The target is the Zn-dependent peptidase ImmA (M78 family) from Rhizobiaceae.

Target sequence: MLDEWGTIKSGMNLLPVDVAAIITRLGILYREEPMPREQSGYFRKQGSFFEIGVNSLESPQRKRFTAAHELGHYVLHRDMLEEGEHFDRLFGAAAKANPAYPFAPLHEIQANRFAADILMPADRVIQDFRQLEDLAGVAARYGVSRRAMRIRLESLGQLVPLD

Starting nanobody, numbered sequentially along its chain: QVQLVESGGGLVQAGDSLRLACAASGATELIYYMGWFRQAPGKEREYIARIMWSSGITIYADSVKGRYTISRDNAKNTAYLQMNSLKPEDTANYYCAAYADFLQKGDELTPDEWGQGTQVTVSS

Computed backbone of the complex, before any changes:
């Protein structure tokens, strides 16, 4: 069996992290397609393989994070899906309330942590932030929003100046 | 989703201390920060502090650093704001806030849920 974790880690050497390339190398179908404004992406099981989709109308930073989040579900939670099941990533009142929905809030927290870990590796991001001391600059280097980078840095114990 | 209820406001004298509490209910496992803001009459809402729910790391506005302490009790899903050495300038409506939508759109960190506010009045 190919080393799944090794494939993911090898794709994390370049910044911004090319999550789509990692997804493809793992044998997961990757699609970008227009979706309703309340939908960011999806993760689903199709036969013996999986598919990750992201809303093509969203920013590059947003698409990257969504892709990493769904990859988190592949790594951590794929055994919870039945054939033909899928998880749509929605916002607001359209957010998941379906009893057949397989992922709980805990699983969402885990997928968010996974996404942060691969997009903003702790040792590199701390080093870069201490050198640059510039939230916007570090966020741009990693290809994430200032919001996502602030949350990451604060979760790692870094003092980030308020705007 | 998440409901927030503040308590502990009131009328106090300059130099006094006061402790506000904010109880969270609903989908509280989604909370990654709890925070406090205040709004004085005729002013915009002002950030005070937030606490990362899982780790307890705290982030304060410079204007209150050293006088205010934010803390949490995860078993009670409650955040606290301890306010010491109160001044008349601290008179405001104090709001609890929750940050519970990790993947919220936008480039700025903003709360998703707000409490109703509790009034703190500091007299000379």

None of these binders has been made or assayed; all structures and binding outcomes are predictions.

Y33→A + R50→K + F102→W is predicted to render the starting binder far less potent. Originally, Y33 hydrogen-bonds to target E154, R50 forms a salt bridge with the same glutamate, and F102 rests against target F65, N112 and I151. The variant cannot be placed reliably on the target. Weakened pairing with E154 and crowding by the larger tryptophan are both plausible causes.

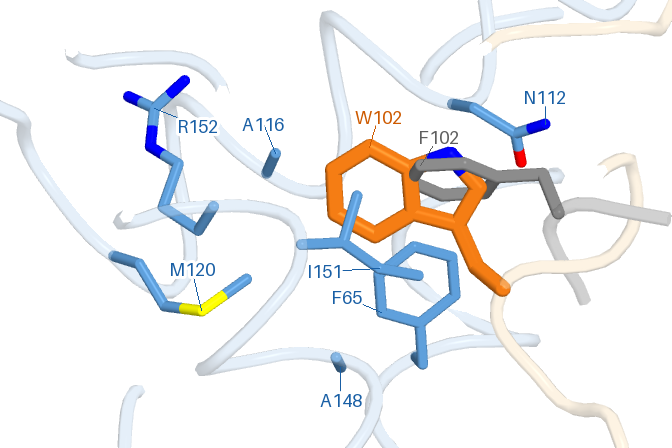
F102→W near target F65, N112 and I151, with the old side chain gray, the new one orange and target residues blue. Only one of the repeated predictions is pictured each time, with dashes for its possible hydrogen bonds; the text counts only contacts that most of the models share.

With Y32→W + Y33→A + R50→I in place, the binder is expected to fall far short of the starting design, which remains the current lead. Y32 normally hydrogen-bonds to target R147 and leans on I151. No dependable binding arrangement emerges, but neither alanine nor isoleucine could supply the side-chain bonds that Y33 and R50 make to target E154.

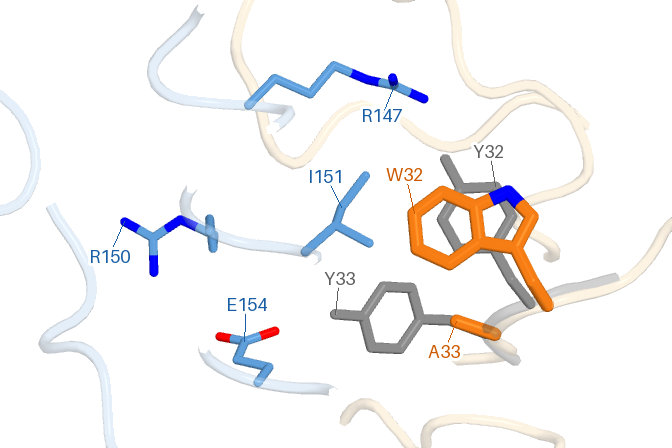
Y32→W + Y33→A, laid onto the lead's pose, beside target R147, I151 and E154.

The prediction for L30→D + D101→G is a large setback. D30 gives up leucine's contact with target P105, while G101 keeps the backbone hydrogen bond to target R147. The binder shifts, and its Y32 and F102 lose their hydrogen bonds to R147. A charge may suit the nonpolar proline poorly, and glycine may loosen the binder's CDR3 loop.

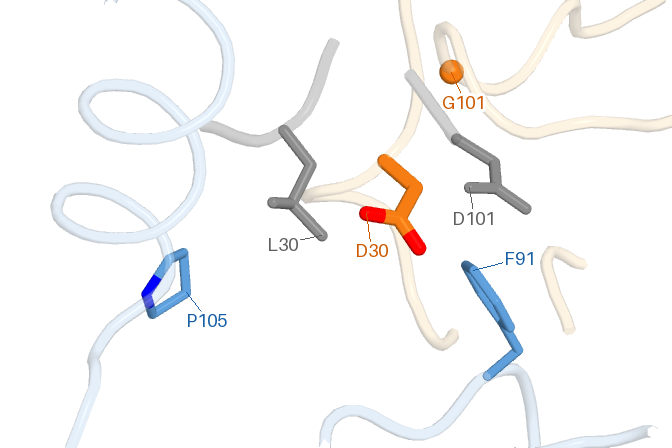
L30→D + D101→G with target F91 and P105.

By the model's reckoning, the D101→V + K105→F + E108→K variant binds much more weakly than the current lead. F105 lies against target R62 and F91 but forfeits lysine's salt bridge to target E58 and hydrogen bond to the R37 backbone. K108 loses the salt bridge to target R146, and V101 only grazes R147. Binder Y32, F102 and L103 also lose hydrogen bonds, suggesting that the disturbance spreads.

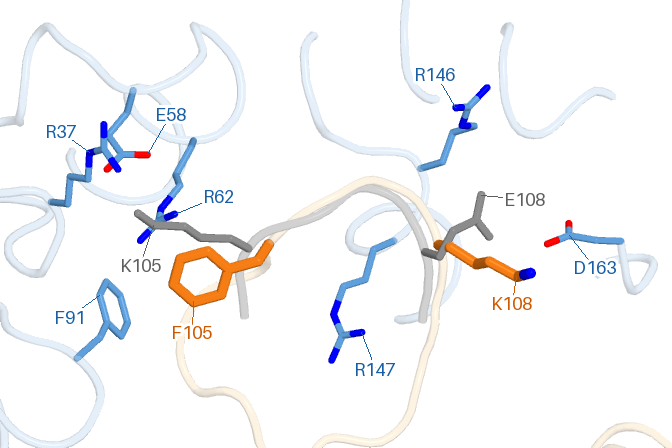
K105→F + E108→K with target E58, R62, F91 and R146.

The binder with L30→H + D107→Y + L109→K is predicted to underperform the current lead badly. In the lead, D107 holds target R146 through a salt bridge and hydrogen-bonds to the backbone there, while L109 nestles against target R147, R150 and I151. The variant's placement is uncertain, but removing an acid and adding a lysine probably suits this arginine-rich patch poorly.

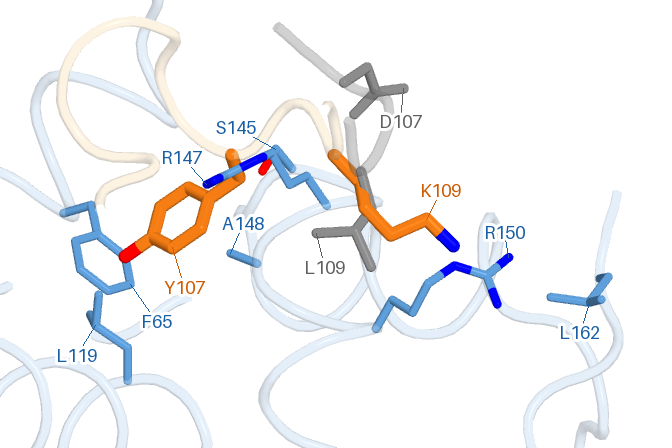
D107→Y + L109→K, laid onto the lead's pose, near target S145, R147 and R150.

Grafting I59→L + L103→T onto the current lead greatly loosens its predicted grip. I59 ordinarily touches target E154, and L103 reaches target F65, H69 and R89. The shorter, more polar threonine may fill that space poorly, though without a trustworthy complex neither mutation can be singled out.

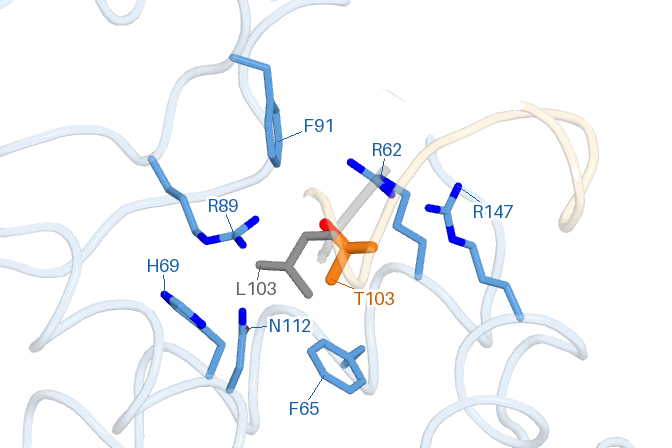
L103→T amid target R62, F65, H69 and R89.

I57→R + G106→E + E108→K is predicted to render the binder more potent, and this variant becomes the current lead. Where I57 only brushed the target, R57 hydrogen-bonds to the backbone of target G157 and Q158, a natural role for a long hydrogen-bond donor. E106 makes little contact. K108 gives up the salt bridge to target R146 but removes a negative charge near target D163. Elsewhere, binder Q104 and T110 gain hydrogen bonds to target R147, and binder D112 gains a salt bridge to it. Any of the mutations could contribute.

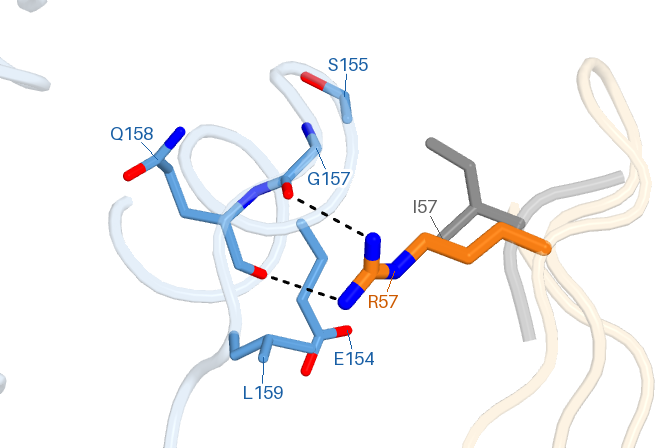
I57→R beside target E154, G157 and Q158.

With Y32→D + Q104→F in place, the modelled binder appears much weaker than the current lead. In that lead, Y32 hydrogen-bonds to target N112 and Q104 to target R147. No clear docking emerges, but aspartate lacks tyrosine's reach and phenylalanine lacks glutamine's polar tip, so both bonds are probably at risk.

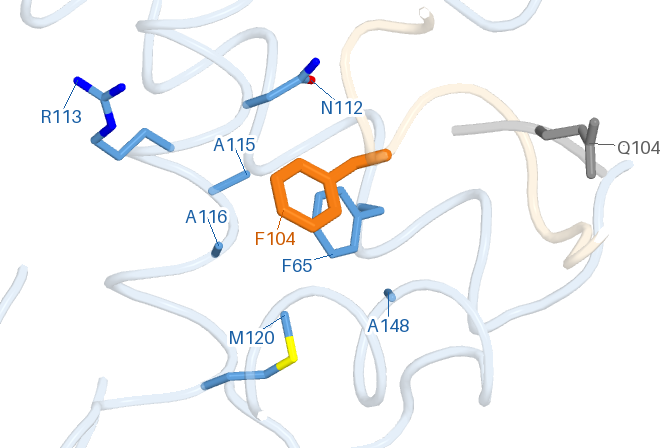
Q104→F, laid onto the lead's pose, near target F65, N112 and M120.

For L30→F + D107→L + T110→R, the computed verdict is a major setback, with no settled position on the target. Leucine cannot reproduce D107's salt bridge to target R146. T110 binds target R147 through its backbone, and an arginine in its place may add charge repulsion.

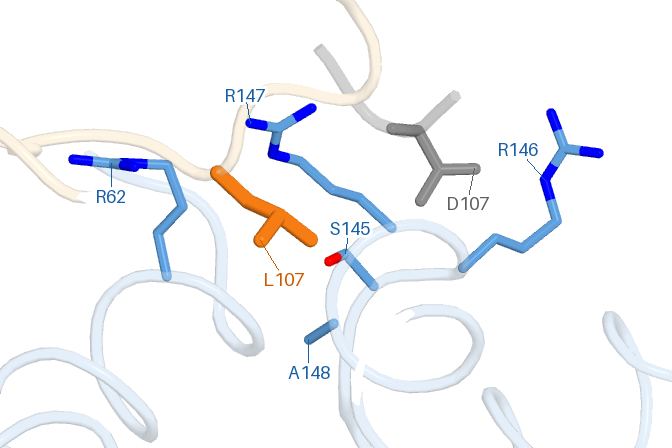
D107→L, laid onto the lead's pose, beside target S145, R146 and R147.

By the model's reckoning, A27→V + F102→W + K108→Y makes a far weaker binder than the current lead. V27 still touches target P105, W102 keeps target F65 and I151 while trading N112 for A148, and Y108 meets target R150. However, binder D101 and Q104 lose hydrogen bonds to target R147, and binder R57 loses its bond to Q158. The added bulk may gain packing at the expense of polar contacts.

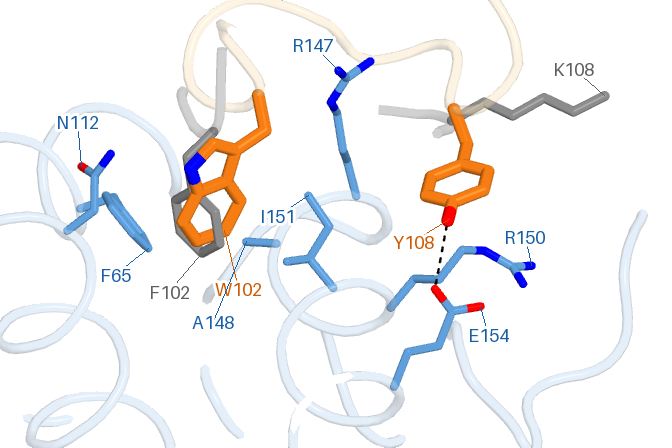
F102→W + K108→Y with target F65, A148, R150 and I151.

The binder with L30→F + L109→Q + D112→T is expected to trail the current lead by a wide margin. Its bound arrangement is unresolved. Glutamine puts a polar group where L109 fits against target R147, R150 and I151, and threonine cannot replace D112's salt bridge to R147; either could be costly.

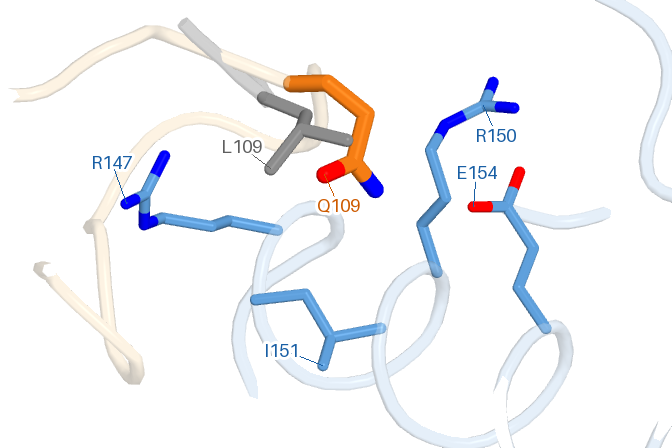
L109→Q, laid onto the lead's pose, near target R147, R150 and I151.

Grafting A27→I + L103→S + K108→E onto the current lead sharply weakens its computed hold. I27 stays on target P105, S103 retains target R62 and F65 and adds a hydrogen bond to R89, and E108 forms a salt bridge with target R150. Against this, E108 sits near the negative target D163, binder Q104 lets go of target R147, and binder R57 loses its bond to Q158. These costs may outweigh the new contacts.

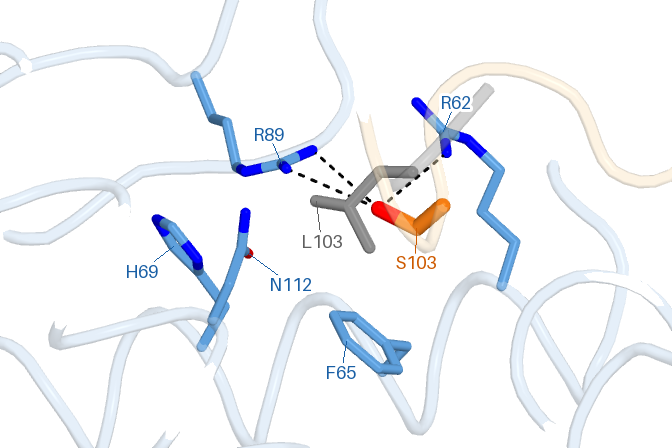
L103→S with target R62, F65 and R89.

Q104→F + K105→F renders the binder far less potent in the prediction. F104 exchanges a hydrogen bond with target R147 for contact with target F65, while position 105 moves from target F91 to R62. Binder L103 also loses its backbone bond to R62, so the adjacent rings may be unsettling the loop.

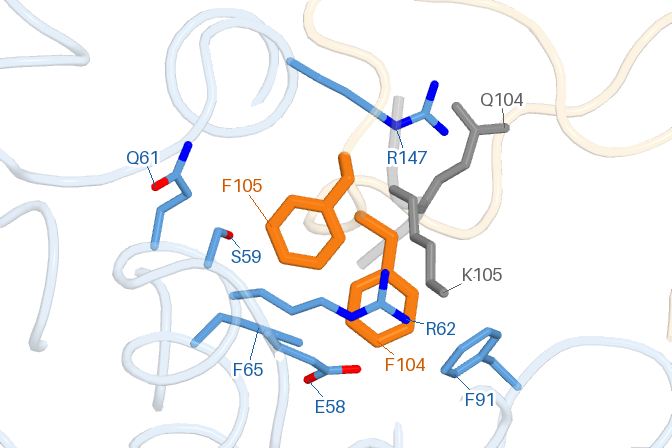
Q104→F + K105→F with target R62, F65, F91 and R147.

With Y33→W + L109→I in place, the binder is predicted to do much worse than the current lead, and it finds no convincing fit. Tryptophan lacks the hydroxyl that Y33 offers target E154. Isoleucine branches closer to the backbone than leucine and may sit less comfortably against target R147, R150 and I151.

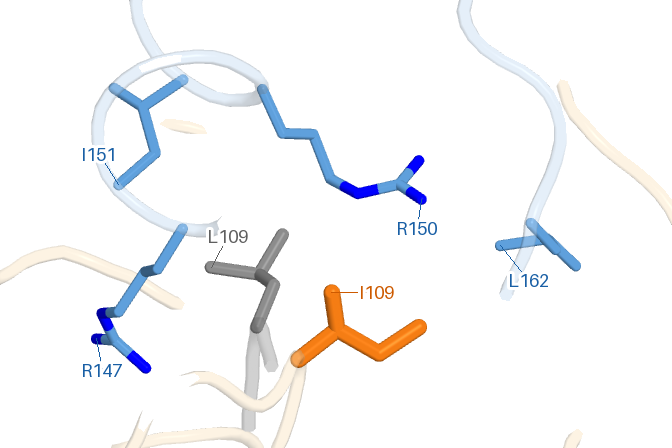
L109→I beside target R147, R150 and I151.

The forecast for K108→Y + T110→W is a large step back. In the lead, K108 hardly engages the target, and T110 binds target R147 through its backbone. These contacts do not explain the loss, and the variant yields no reliable complex to inspect.

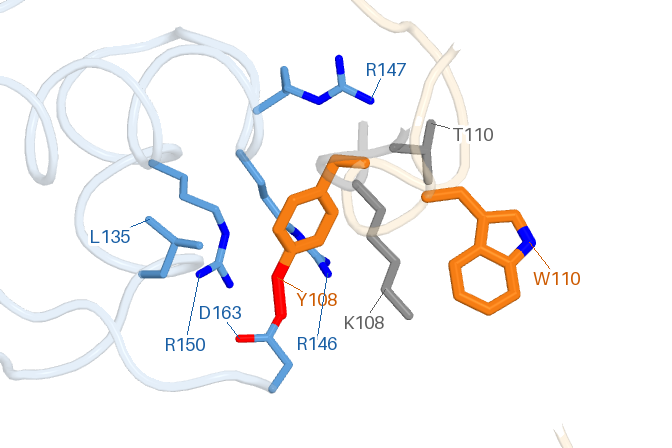
K108→Y + T110→W near target R146, R147, R150 and D163.

By the model's reckoning, the L103→Y + Q104→G variant is a stronger binder than the current lead, which it replaces. Y103 keeps contact with target R62 and F65, extends to Q61, S145 and A148, and hydrogen-bonds to the backbone of Q61 and S145. Its own backbone now binds target R147, while G104 takes over the backbone bond to R62. Binder F102 also reaches target M120. Tyrosine seems to suit a site offering both nonpolar surface and backbone partners, and glycine may give it room, but neither mutation is tried alone.

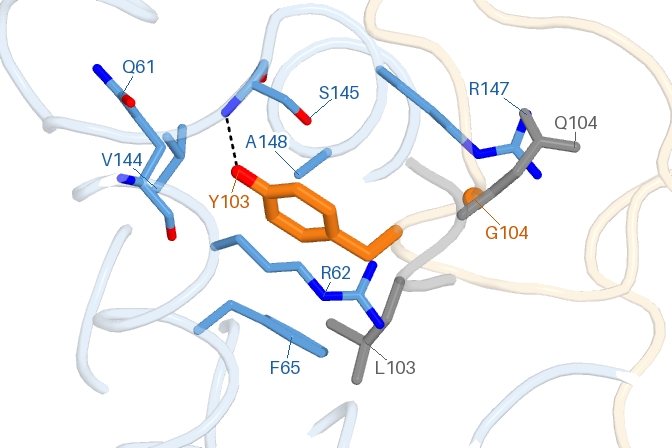
L103→Y + Q104→G among target Q61, R62, F65, S145 and R147.

The binder with Y32→W + G104→D is predicted to fall far below the current lead. W32 leaves target I109 and N112 for R150 and E154. D104 trades the backbone bond to target R62 for contact with F65 and F91 and a salt bridge to R89. The binder shifts, losing the hydrogen bonds from its R57 to target G157 and Q158 and from its D101 to target R147, which probably costs more than the new contacts return.

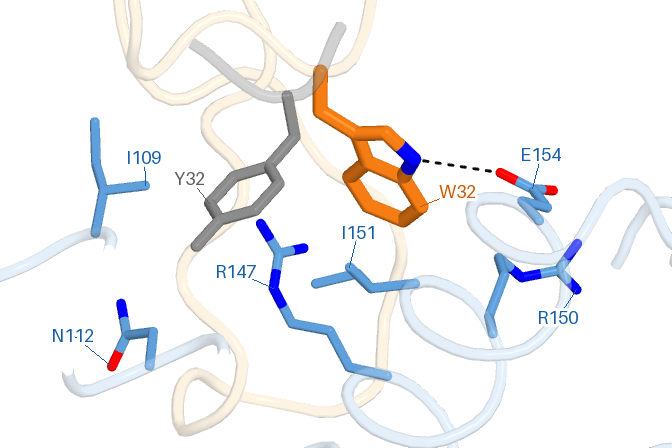
Y32→W with target I109, N112, R150 and E154.

The best design overall carries I57→R + L103→Y + Q104→G + G106→E + E108→K. It is predicted to bind far better than the starting nanobody, with a confidently modelled interface.

Final sequence: QVQLVESGGGLVQAGDSLRLACAASGATELIYYMGWFRQAPGKEREYIARIMWSSGRTIYADSVKGRYTISRDNAKNTAYLQMNSLKPEDTANYYCAAYADFYGKEDKLTPDEWGQGTQVTVSS

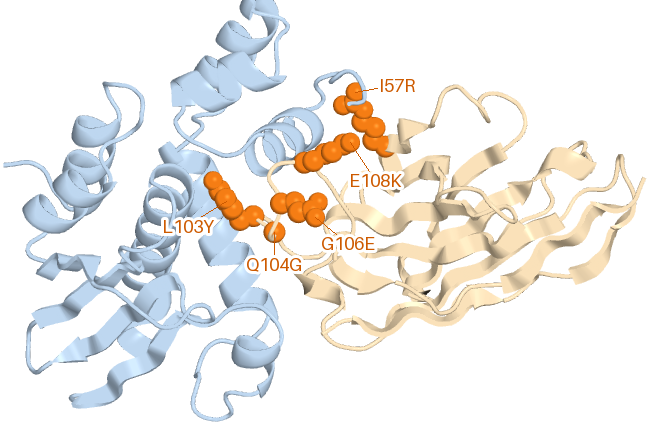
The whole final complex, with the target pale blue, the binder pale orange and side chains that differ from the start as orange spheres.

The predictions favor a binder whose CDR3 surrounds target R147, with backbone hydrogen bonds from binder positions 101, 102, 103, 107 and 110. They favor aspartates at binder 107 and 112 to pair with target R146 and R147, and leucine at 109 against target R150 and I151. Around target F65, the preferred binder combination is phenylalanine at 102, tyrosine at 103 and glycine at 104.

Outside that loop, the predictions favor binder Y32 bonding to target N112, binder Y33 and R50 engaging target E154, a nonpolar L30 on target P105, and an arginine at 57 reaching the target backbone at G157 and Q158. They disfavor variants that remove the acids at binder 107 or 112, replace L109, shorten 103, or introduce tryptophan at 32, 33, 102 or 110 or phenylalanine at 104 or 105. Because every variant combines mutations, these cautions are inferences, but new contacts repeatedly fail to improve predicted binding when established hydrogen bonds elsewhere are lost.